# Fitting a helical minibinder to a peptidase surface

How can a few stiff helices grip a surface made largely of loops? This site mixed prolines and other greasy side chains, which favor close packing, with charges and amides, which need water or a hydrogen-bonding partner. It belonged to a peptidase S24/S26A/S26B/S26C domain-containing protein from a Blastocatellia bacterium, and the sequence may represent just one domain.

The target: MQPKGRIKRQRPQIEINPESLDFVRWAHFEITRNGHVSFRLGGSNMEPTIKYREMVTVAPIDVTTLQPGDIVLHCTPRDTAVVQRVVRFIYTPEGKFVITRGDNCLLENAPVPVEYVIGQIIAVERDGEQISLINPER

The starting binder, 78 residues long: KHSRLFLFYLDWLSDLRKHKDEKIRKLVESAIKRVEELMEKYGVDEDDLESVSKEKWKEFMKEVSIVISDLQEELNNQ

The predicted pose of the binder on its target:
Amino acid sequence: MQPKGRIKRQRPQIEINPESLDFVRWAHFEITRNGHVSFRLGGSNMEPTIKYREMVTVAPIDVTTLQPGDIVLHCTPRDTAVVQRVVRFIYTPEGKFVITRGDNCLLENAPVPVEYVIGQIIAVERDGEQISLINPER
Amino acid sequence: KHSRLFLFYLDWLSDLRKHKDEKIRKLVESAIKRVEELMEKYGVDEDDLESVSKEKWKEFMKEVSIVISDLQEELNNQ
């Protein structure tokens, strides 16, 4: 029975493939409504930092404040989404781009427009505990 | 240069085509072929990028970005 007049919606734990078209729209909607979104990561490119199927939490971020070492969720040209670590930035007349790399990967990724960033991964749940993934200050 | 993102894509592809792993080289060569086909389709000459209209350039870069994204996904699965 829900308490009278004090109903908090439990944050949904949705197991959605971040590469699905519906995921990006859902993630934006949840971030706008709740200030964050949580989901299970479907890839291993961020191991061992984020292991396959671990629950991550994404918060909004002002892209002008992104720094190397931050972990981001960004959309792709196919309207899917991926999780990657920021390595560095490229500035061009066409705009600002970010170079990313997976923690489990040796190769840097192709440049991504910063406008594709959905949010910052701030935590992962491991063994029932929340572990902060916010980059330590420099 | 006025189209540095595309030139960065070309540099990225050029570096990867020299990779020691044959699987990676094959994936990269396939992506390069797709980019070359797009350059022909839109009339893009890498020695004269300014000859392409603004509207054609935007469409060209949308399709190129998809090729790059597909390659990146394949590389992440290696």

All structures and outcomes here were computed, and none was measured in an experiment. Each round altered the parent, the best design up to that point.

## The two contact helices

At the start, binder helix 1 ran from the target's Thr92 and Phe97 past Pro111 to Asn109. Helix 3 reached target Pro77, Arg78 and Asn109.

In round 1, the p.Tyr9Val + p.Ser65Val + p.Ile66His variant of the binder was predicted to lose a great deal of affinity. In the parent, Tyr9 lay against target Ala110 and Pro111, Ser65 rested on Pro77, and Ile66 grazed Pro77 and Arg78. The variant could not be placed reliably, so we had no new contacts to inspect and no way to apportion blame.

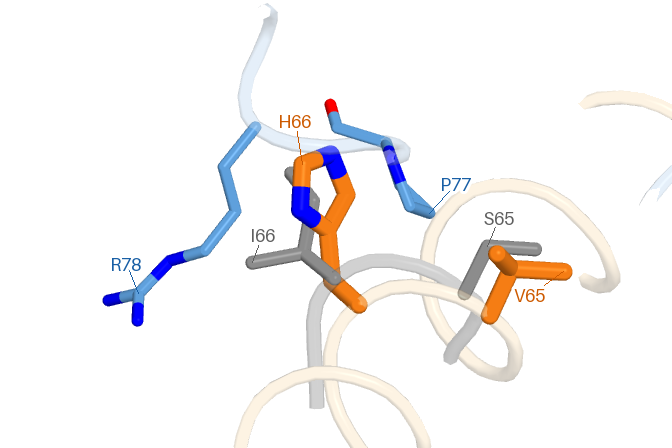
The p.Ile66His and p.Ser65Val changes beside target Pro77 and Arg78, with old side chains in gray, new ones in orange and target residues in blue. The close-ups each come from a single predicted structure, whose polar contacts are dashed; the text follows the consensus of the predictions, so the two can differ.

For round 2's p.Ile66Ala + p.Glu73Phe variant, the computed strength of binding shrank sharply. Binder Ala66 still brushed target Pro77 and Arg78, while Phe73 removed a like-charge pairing with target Glu19 but hardly reached that residue. These contacts did not explain so large a loss.

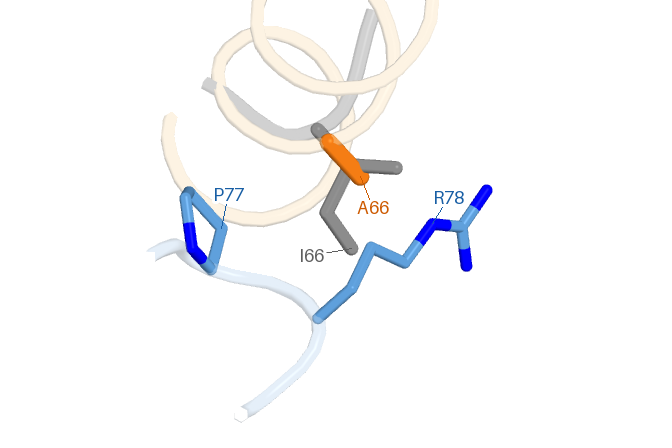
The p.Ile66Ala change near target Pro77 and Arg78.

Round 3's p.Leu16Met variant was expected to lose affinity for the target. In helix 1, Leu16 had only skimmed target Leu107, whereas the longer methionine packed against it. Perhaps ordering a flexible side chain cost more than the contact returned.

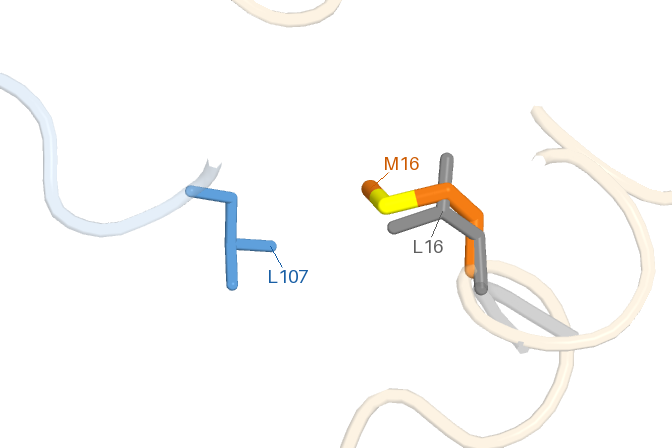
The p.Leu16Met change next to target Leu107.

## Helix 1 and its adjoining loop

In round 4, the p.Tyr9Thr variant of the binder lost predicted affinity. Threonine scarcely reached target Pro111 and left Ala110 behind. Binder Leu5 and Phe8 picked up packing, but Gln72 lost its hydrogen bond to target Asn109. A short side chain apparently could not replace the ring's broad surface.

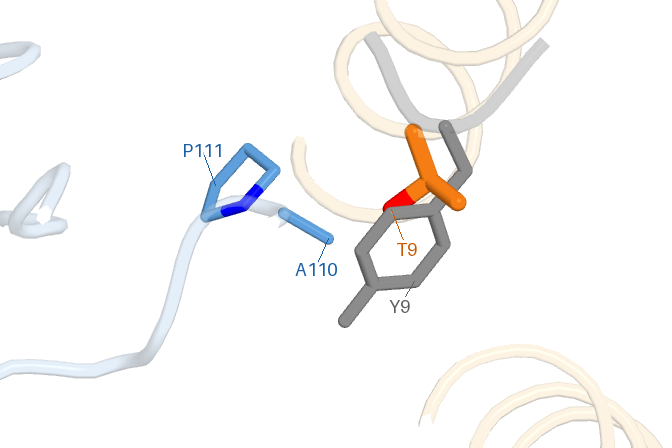
The p.Tyr9Thr change by target Ala110 and Pro111.

For the p.His19Asp variant in round 5, the modelled strength of binding persisted. Histidine and aspartate alike made only glancing contact with target Leu107, suggesting that this loop position mattered little. Binder Arg4 gained a hydrogen bond to the backbone of target Tyr91, but the parent stayed.

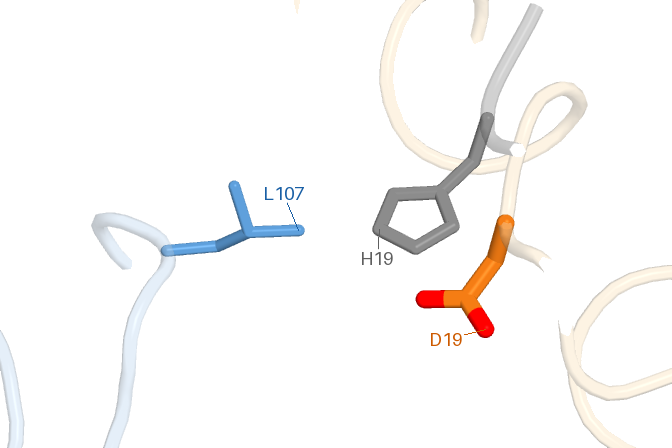
The p.His19Asp change near target Leu107.

Round 6's p.Tyr9Lys variant was predicted to lose much of its affinity for the target. Where tyrosine had covered target Ala110 and Pro111, lysine gave no trustworthy binding arrangement. Together with the threonine result, this suggested that the patch preferred a broad, uncharged partner.

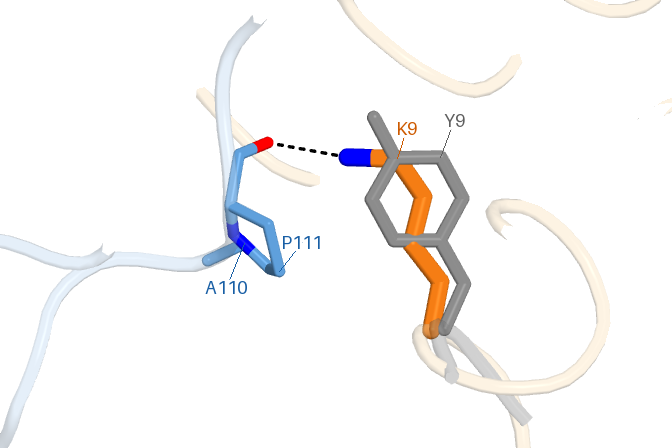
The p.Tyr9Lys change at target Ala110 and Pro111.

In round 7, the p.Ser3Asp variant of the binder kept about the same predicted affinity and was not adopted. Ser3 had grazed target Glu94, and aspartate found no lasting contact. Elsewhere, gains and losses may have cancelled: binder Arg4 formed a salt bridge with Glu94, for instance, while Leu5 left target Pro111 and Gln72 lost its hydrogen bond to Asn109.

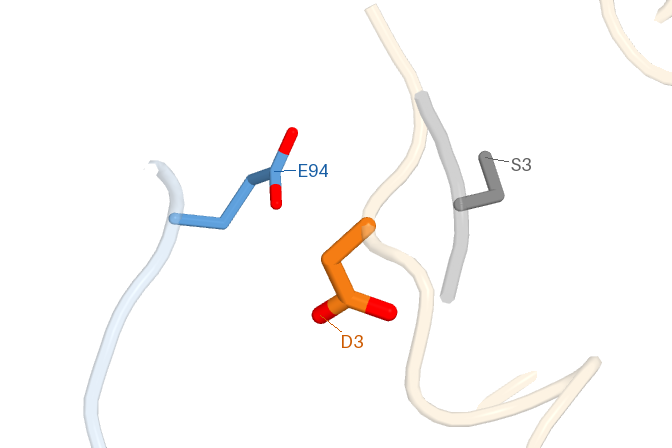
The p.Ser3Asp change near target Glu94.

For round 8's p.Leu5Met + p.Phe8Thr + p.Ile66Gln variant, the computed strength of binding fell steeply. Binder Leu5 and Phe8 had together covered target Ile90, Phe97 and Pro111, while Ile66 skirted Pro77 and Arg78. No dependable complex emerged. A small polar threonine seemed ill suited to that greasy patch, though any of the changes could have contributed.

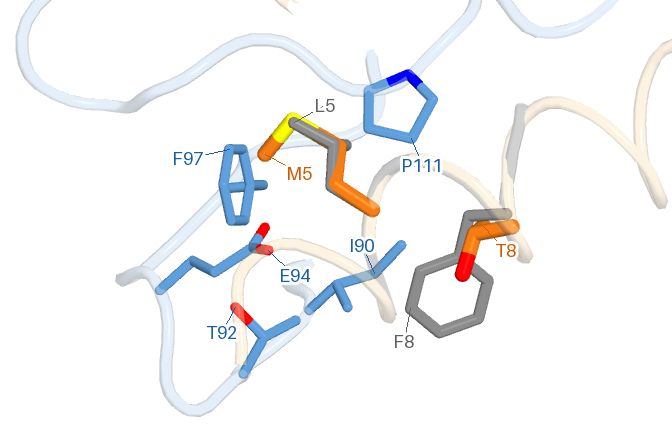
The p.Phe8Thr and p.Leu5Met changes, laid onto the parent's pose, with target Ile90, Thr92, Glu94, Phe97 and Pro111.

Round 9's p.Arg4Asp variant was expected to gain affinity for the target, and it became the parent. Arginine had merely packed on target Thr92; aspartate also hydrogen-bonded to it. Binder Phe8 added packing on Thr92 and Phe97, and Ile66 settled on Arg78, which was no longer crowded by the like charge of binder Arg34.

Those gains apparently outweighed placing an acid near target Glu94, along with losing the binder's Leu5 contact with Pro111 and its Gln72 hydrogen bond to Asn109. Matching charges alone would have led us to the opposite guess.

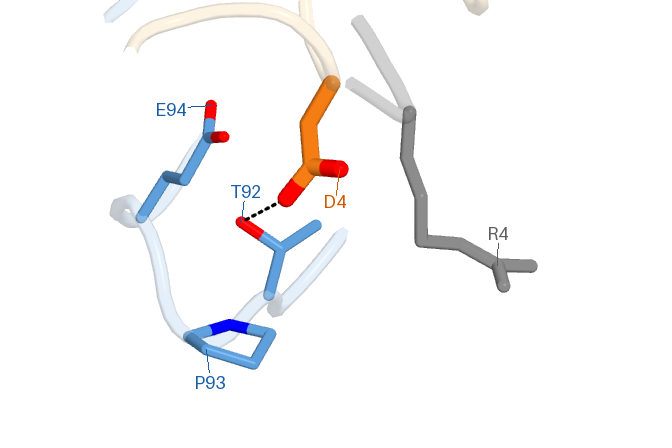
The p.Arg4Asp change beside target Thr92, Pro93 and Glu94.

## Helix 3 and the amino terminus

In round 10, the p.Gln72Val variant of the binder suffered a large predicted loss of affinity. Gln72 had packed on target Asn109 and hydrogen-bonded to the backbone of Ala110. With valine, the binder's position became uncertain. Valine lacks both the reach and the amide, and it favors helices less, so there were several plausible causes.

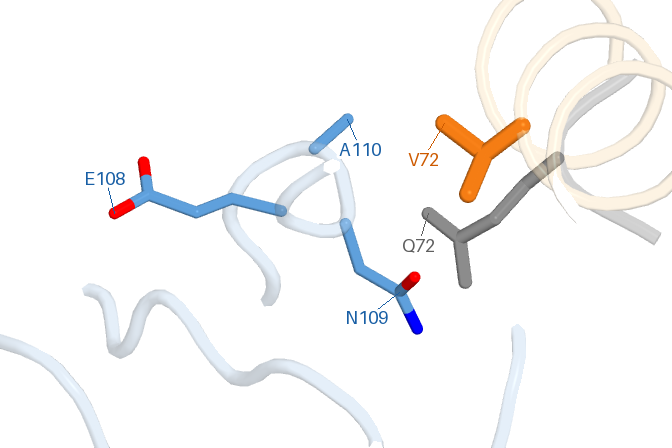
The p.Gln72Val change by target Glu108, Asn109 and Ala110.

For the p.Leu75Thr variant in round 11, the modelled strength of binding shrank severely. Threonine still packed on target Leu107, as leucine had, but hydrogen bonds vanished from binder Asn76 to target Asn109 and from binder Asp4 to target Thr92. Leucine may have seated the helix in a way that threonine could not.

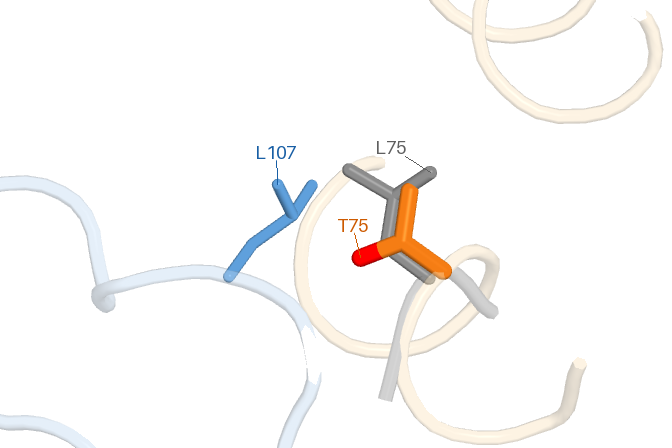
The p.Leu75Thr change against target Leu107.

Round 12's p.His2Gly + p.Arg34Lys + p.Ser69Gln variant was predicted to gain affinity for the target, and all three changes were carried forward. Binder Gly2 gave up histidine's faint contact with target Glu94, and position 34 in helix 2 had no steady partner before or after. Gln69 extended serine's packing on target Pro77 to Thr76. That extra reach was the most visible explanation, but it was never tested alone.

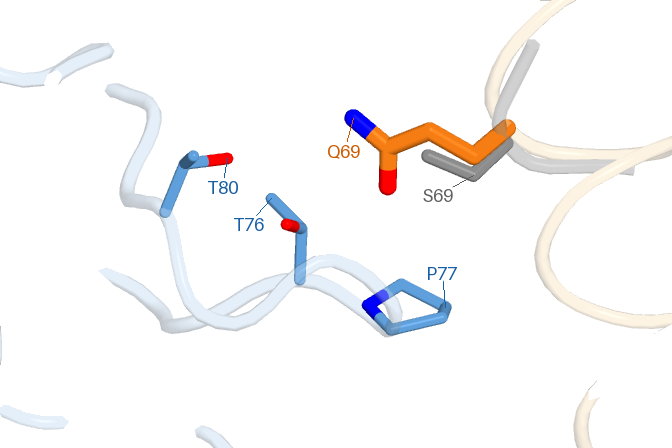
The p.Ser69Gln change with target Thr76, Pro77 and Thr80.

In round 13, the p.Lys1Arg variant of the binder kept its computed affinity, and the parent stood. The backbone of Lys1 had hydrogen-bonded to target Glu94, whereas Arg1 held no stable contact. That terminal bond seemed to be worth little.

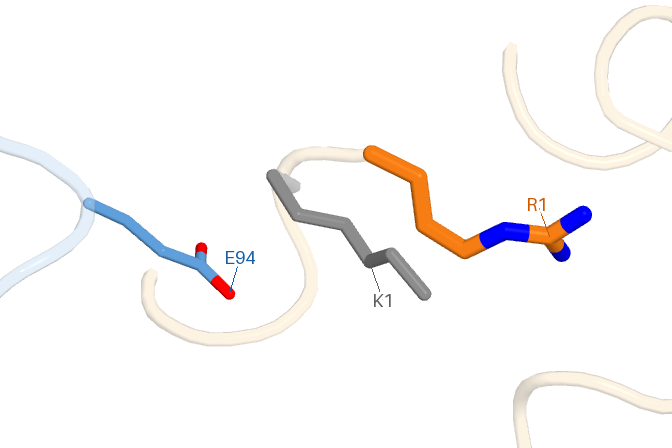
The p.Lys1Arg change near target Glu94.

For round 14's p.Ser65Thr + p.Ile66Thr + p.Ile68Ser variant, the predicted strength of binding shrank. Both threonines let go of target Pro77, and position 66 also left Arg78; Ser68, like isoleucine, just brushed Ala110. The binder shifted, bringing its Phe8 onto target Arg88 and Ile99 and pulling Asp4 off Thr92. Losing the helix 3 packing may have allowed that slide.

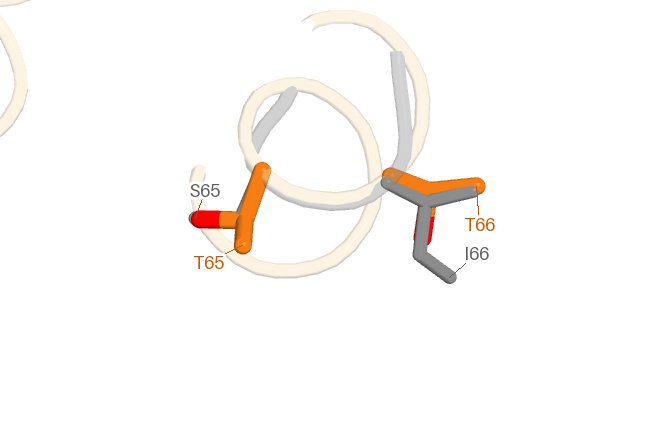
The p.Ile66Thr and p.Ser65Thr changes, with the parent laid onto the new pose and no target residue close enough to draw.

Round 15's p.Tyr9Thr + p.Asn76Ser variant was expected to lose affinity for the target. Binder Thr9 again abandoned target Ala110, and Phe8 came off Pro111. Binder Asn76 had packed on Cys105 and hydrogen-bonded to Asn109, but the shorter serine only grazed Cys105. Since p.Tyr9Thr had already fared worse alone, serine's share remained unclear.

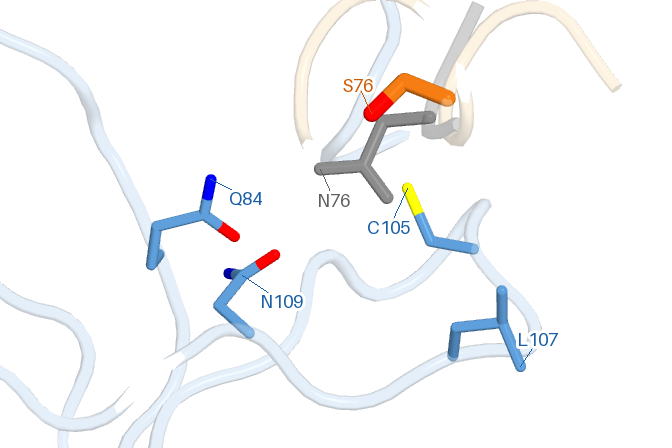
The p.Asn76Ser change among target Gln84, Cys105, Leu107 and Asn109.

In round 16, the p.Asp70Gln variant of the binder was predicted to lose affinity heavily. Asp70 had formed a salt bridge with target Arg78, which neutral glutamine hardly contacted. Binder Glu73 took up a bridge to the same arginine without rescuing the design, suggesting that the exact placement of the acid mattered.

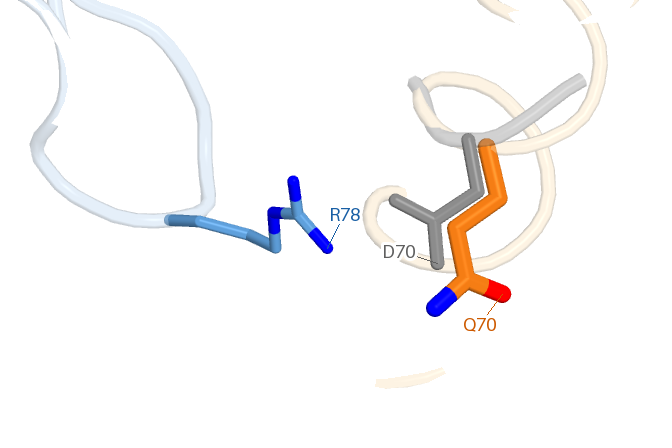
The p.Asp70Gln change facing target Arg78.

For the p.Lys1His + p.Leu75Phe variant in round 17, the computed strength of binding declined. Binder His1 lost the backbone hydrogen bond to target Glu94. Phe75 kept the packing on target Leu107, but neighboring Asn76 lost its hold on Cys105 and Asn109. Because the terminal bond had seemed dispensable, the bulkier ring was the likelier, though unproven, cause.

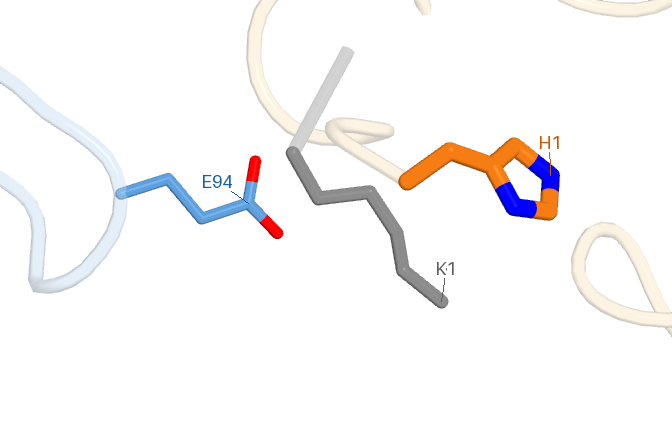
The p.Lys1His change near target Glu94.

## The corner around target Glu94 and Phe97

Round 18's p.Ser3His + p.Lys62Glu variant was expected to keep roughly the affinity of the parent, which was retained. Binder His3 turned a faint contact with target Glu94 into a hydrogen bond from its own backbone, while Glu62 lost lysine's light touch on Pro77. Both positions appeared peripheral.

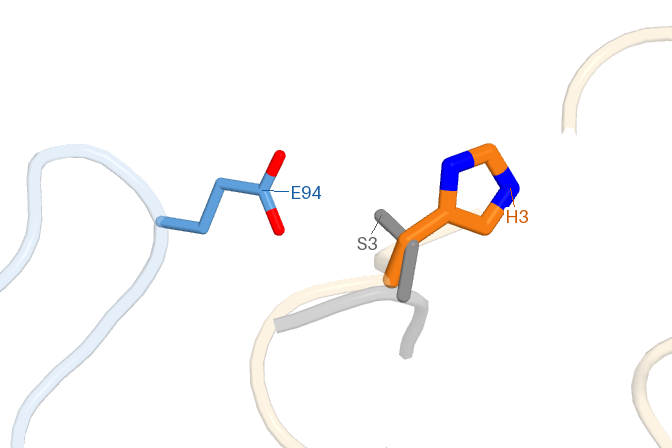
The p.Ser3His change beside target Glu94.

In round 19, the p.Lys1Ser + p.Phe8Leu variant of the binder gained predicted affinity and was adopted. Ser1 traded the backbone bond to target Glu94 for packing on Phe97. Leu8 released Thr92 but still covered Ile90, Phe97 and Pro111. Binder Ser3 gained a hydrogen bond to Glu94, Asp4 gained one to its backbone, and Trp12 reached Pro111. Smaller side chains may have let helix 1 nestle closer, though neither change could claim the credit alone.

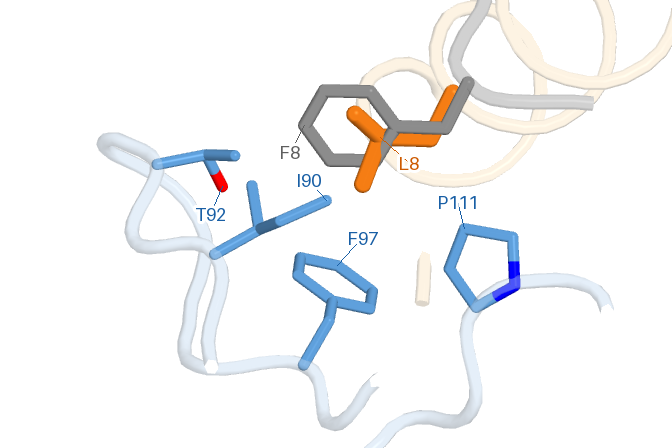
The p.Phe8Leu change with target Ile90, Thr92, Phe97 and Pro111.

## The whole interface

That variant was the best overall, carrying p.Lys1Ser + p.His2Gly + p.Arg4Asp + p.Phe8Leu + p.Arg34Lys + p.Ser69Gln. Its interface was modelled with confidence, and its predicted binding far surpassed the starting design's.

The final binder: SGSDLFLLYLDWLSDLRKHKDEKIRKLVESAIKKVEELMEKYGVDEDDLESVSKEKWKEFMKEVSIVIQDLQEELNNQ

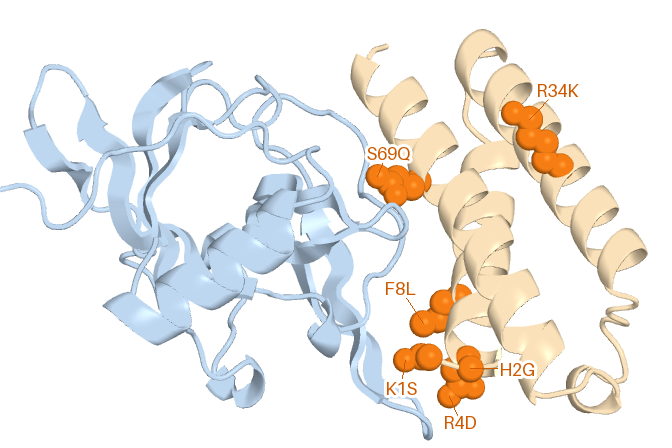
The final complex, with the target in pale blue, the binder in pale orange and side chains that differ from the start as orange spheres.

So what did this target want? On binder helix 1, the predictions favored hydrophobic side chains at positions 5 and 8 over target Ile90, Phe97 and Pro111, a broad ring at 9 against Ala110, and leucine over methionine at 16. Trp12, never varied, packed along Asn109 to Pro111 and bonded to the Glu108 backbone. Position 4 did better with a short hydrogen-bond acceptor for target Thr92, while the residues before it tolerated variety.

On binder helix 3, the predictions favored an acid at 70 for target Arg78, glutamine at 72 for the Ala110 backbone, and leucine at 75 against Leu107. With less isolated evidence, they also favored Ser65 and Ile66 over target Pro77, Gln69 bonding to Thr76 and the Arg78 backbone, and Asn76 bonding to Asn109.

The predictions argued against shrinking or charging the binder's Tyr9, neutralizing Asp70, and putting short, beta-branched residues at 72 or 75. They also cautioned against trusting any single new contact, since added packing or a substitute salt bridge could accompany weaker computed binding.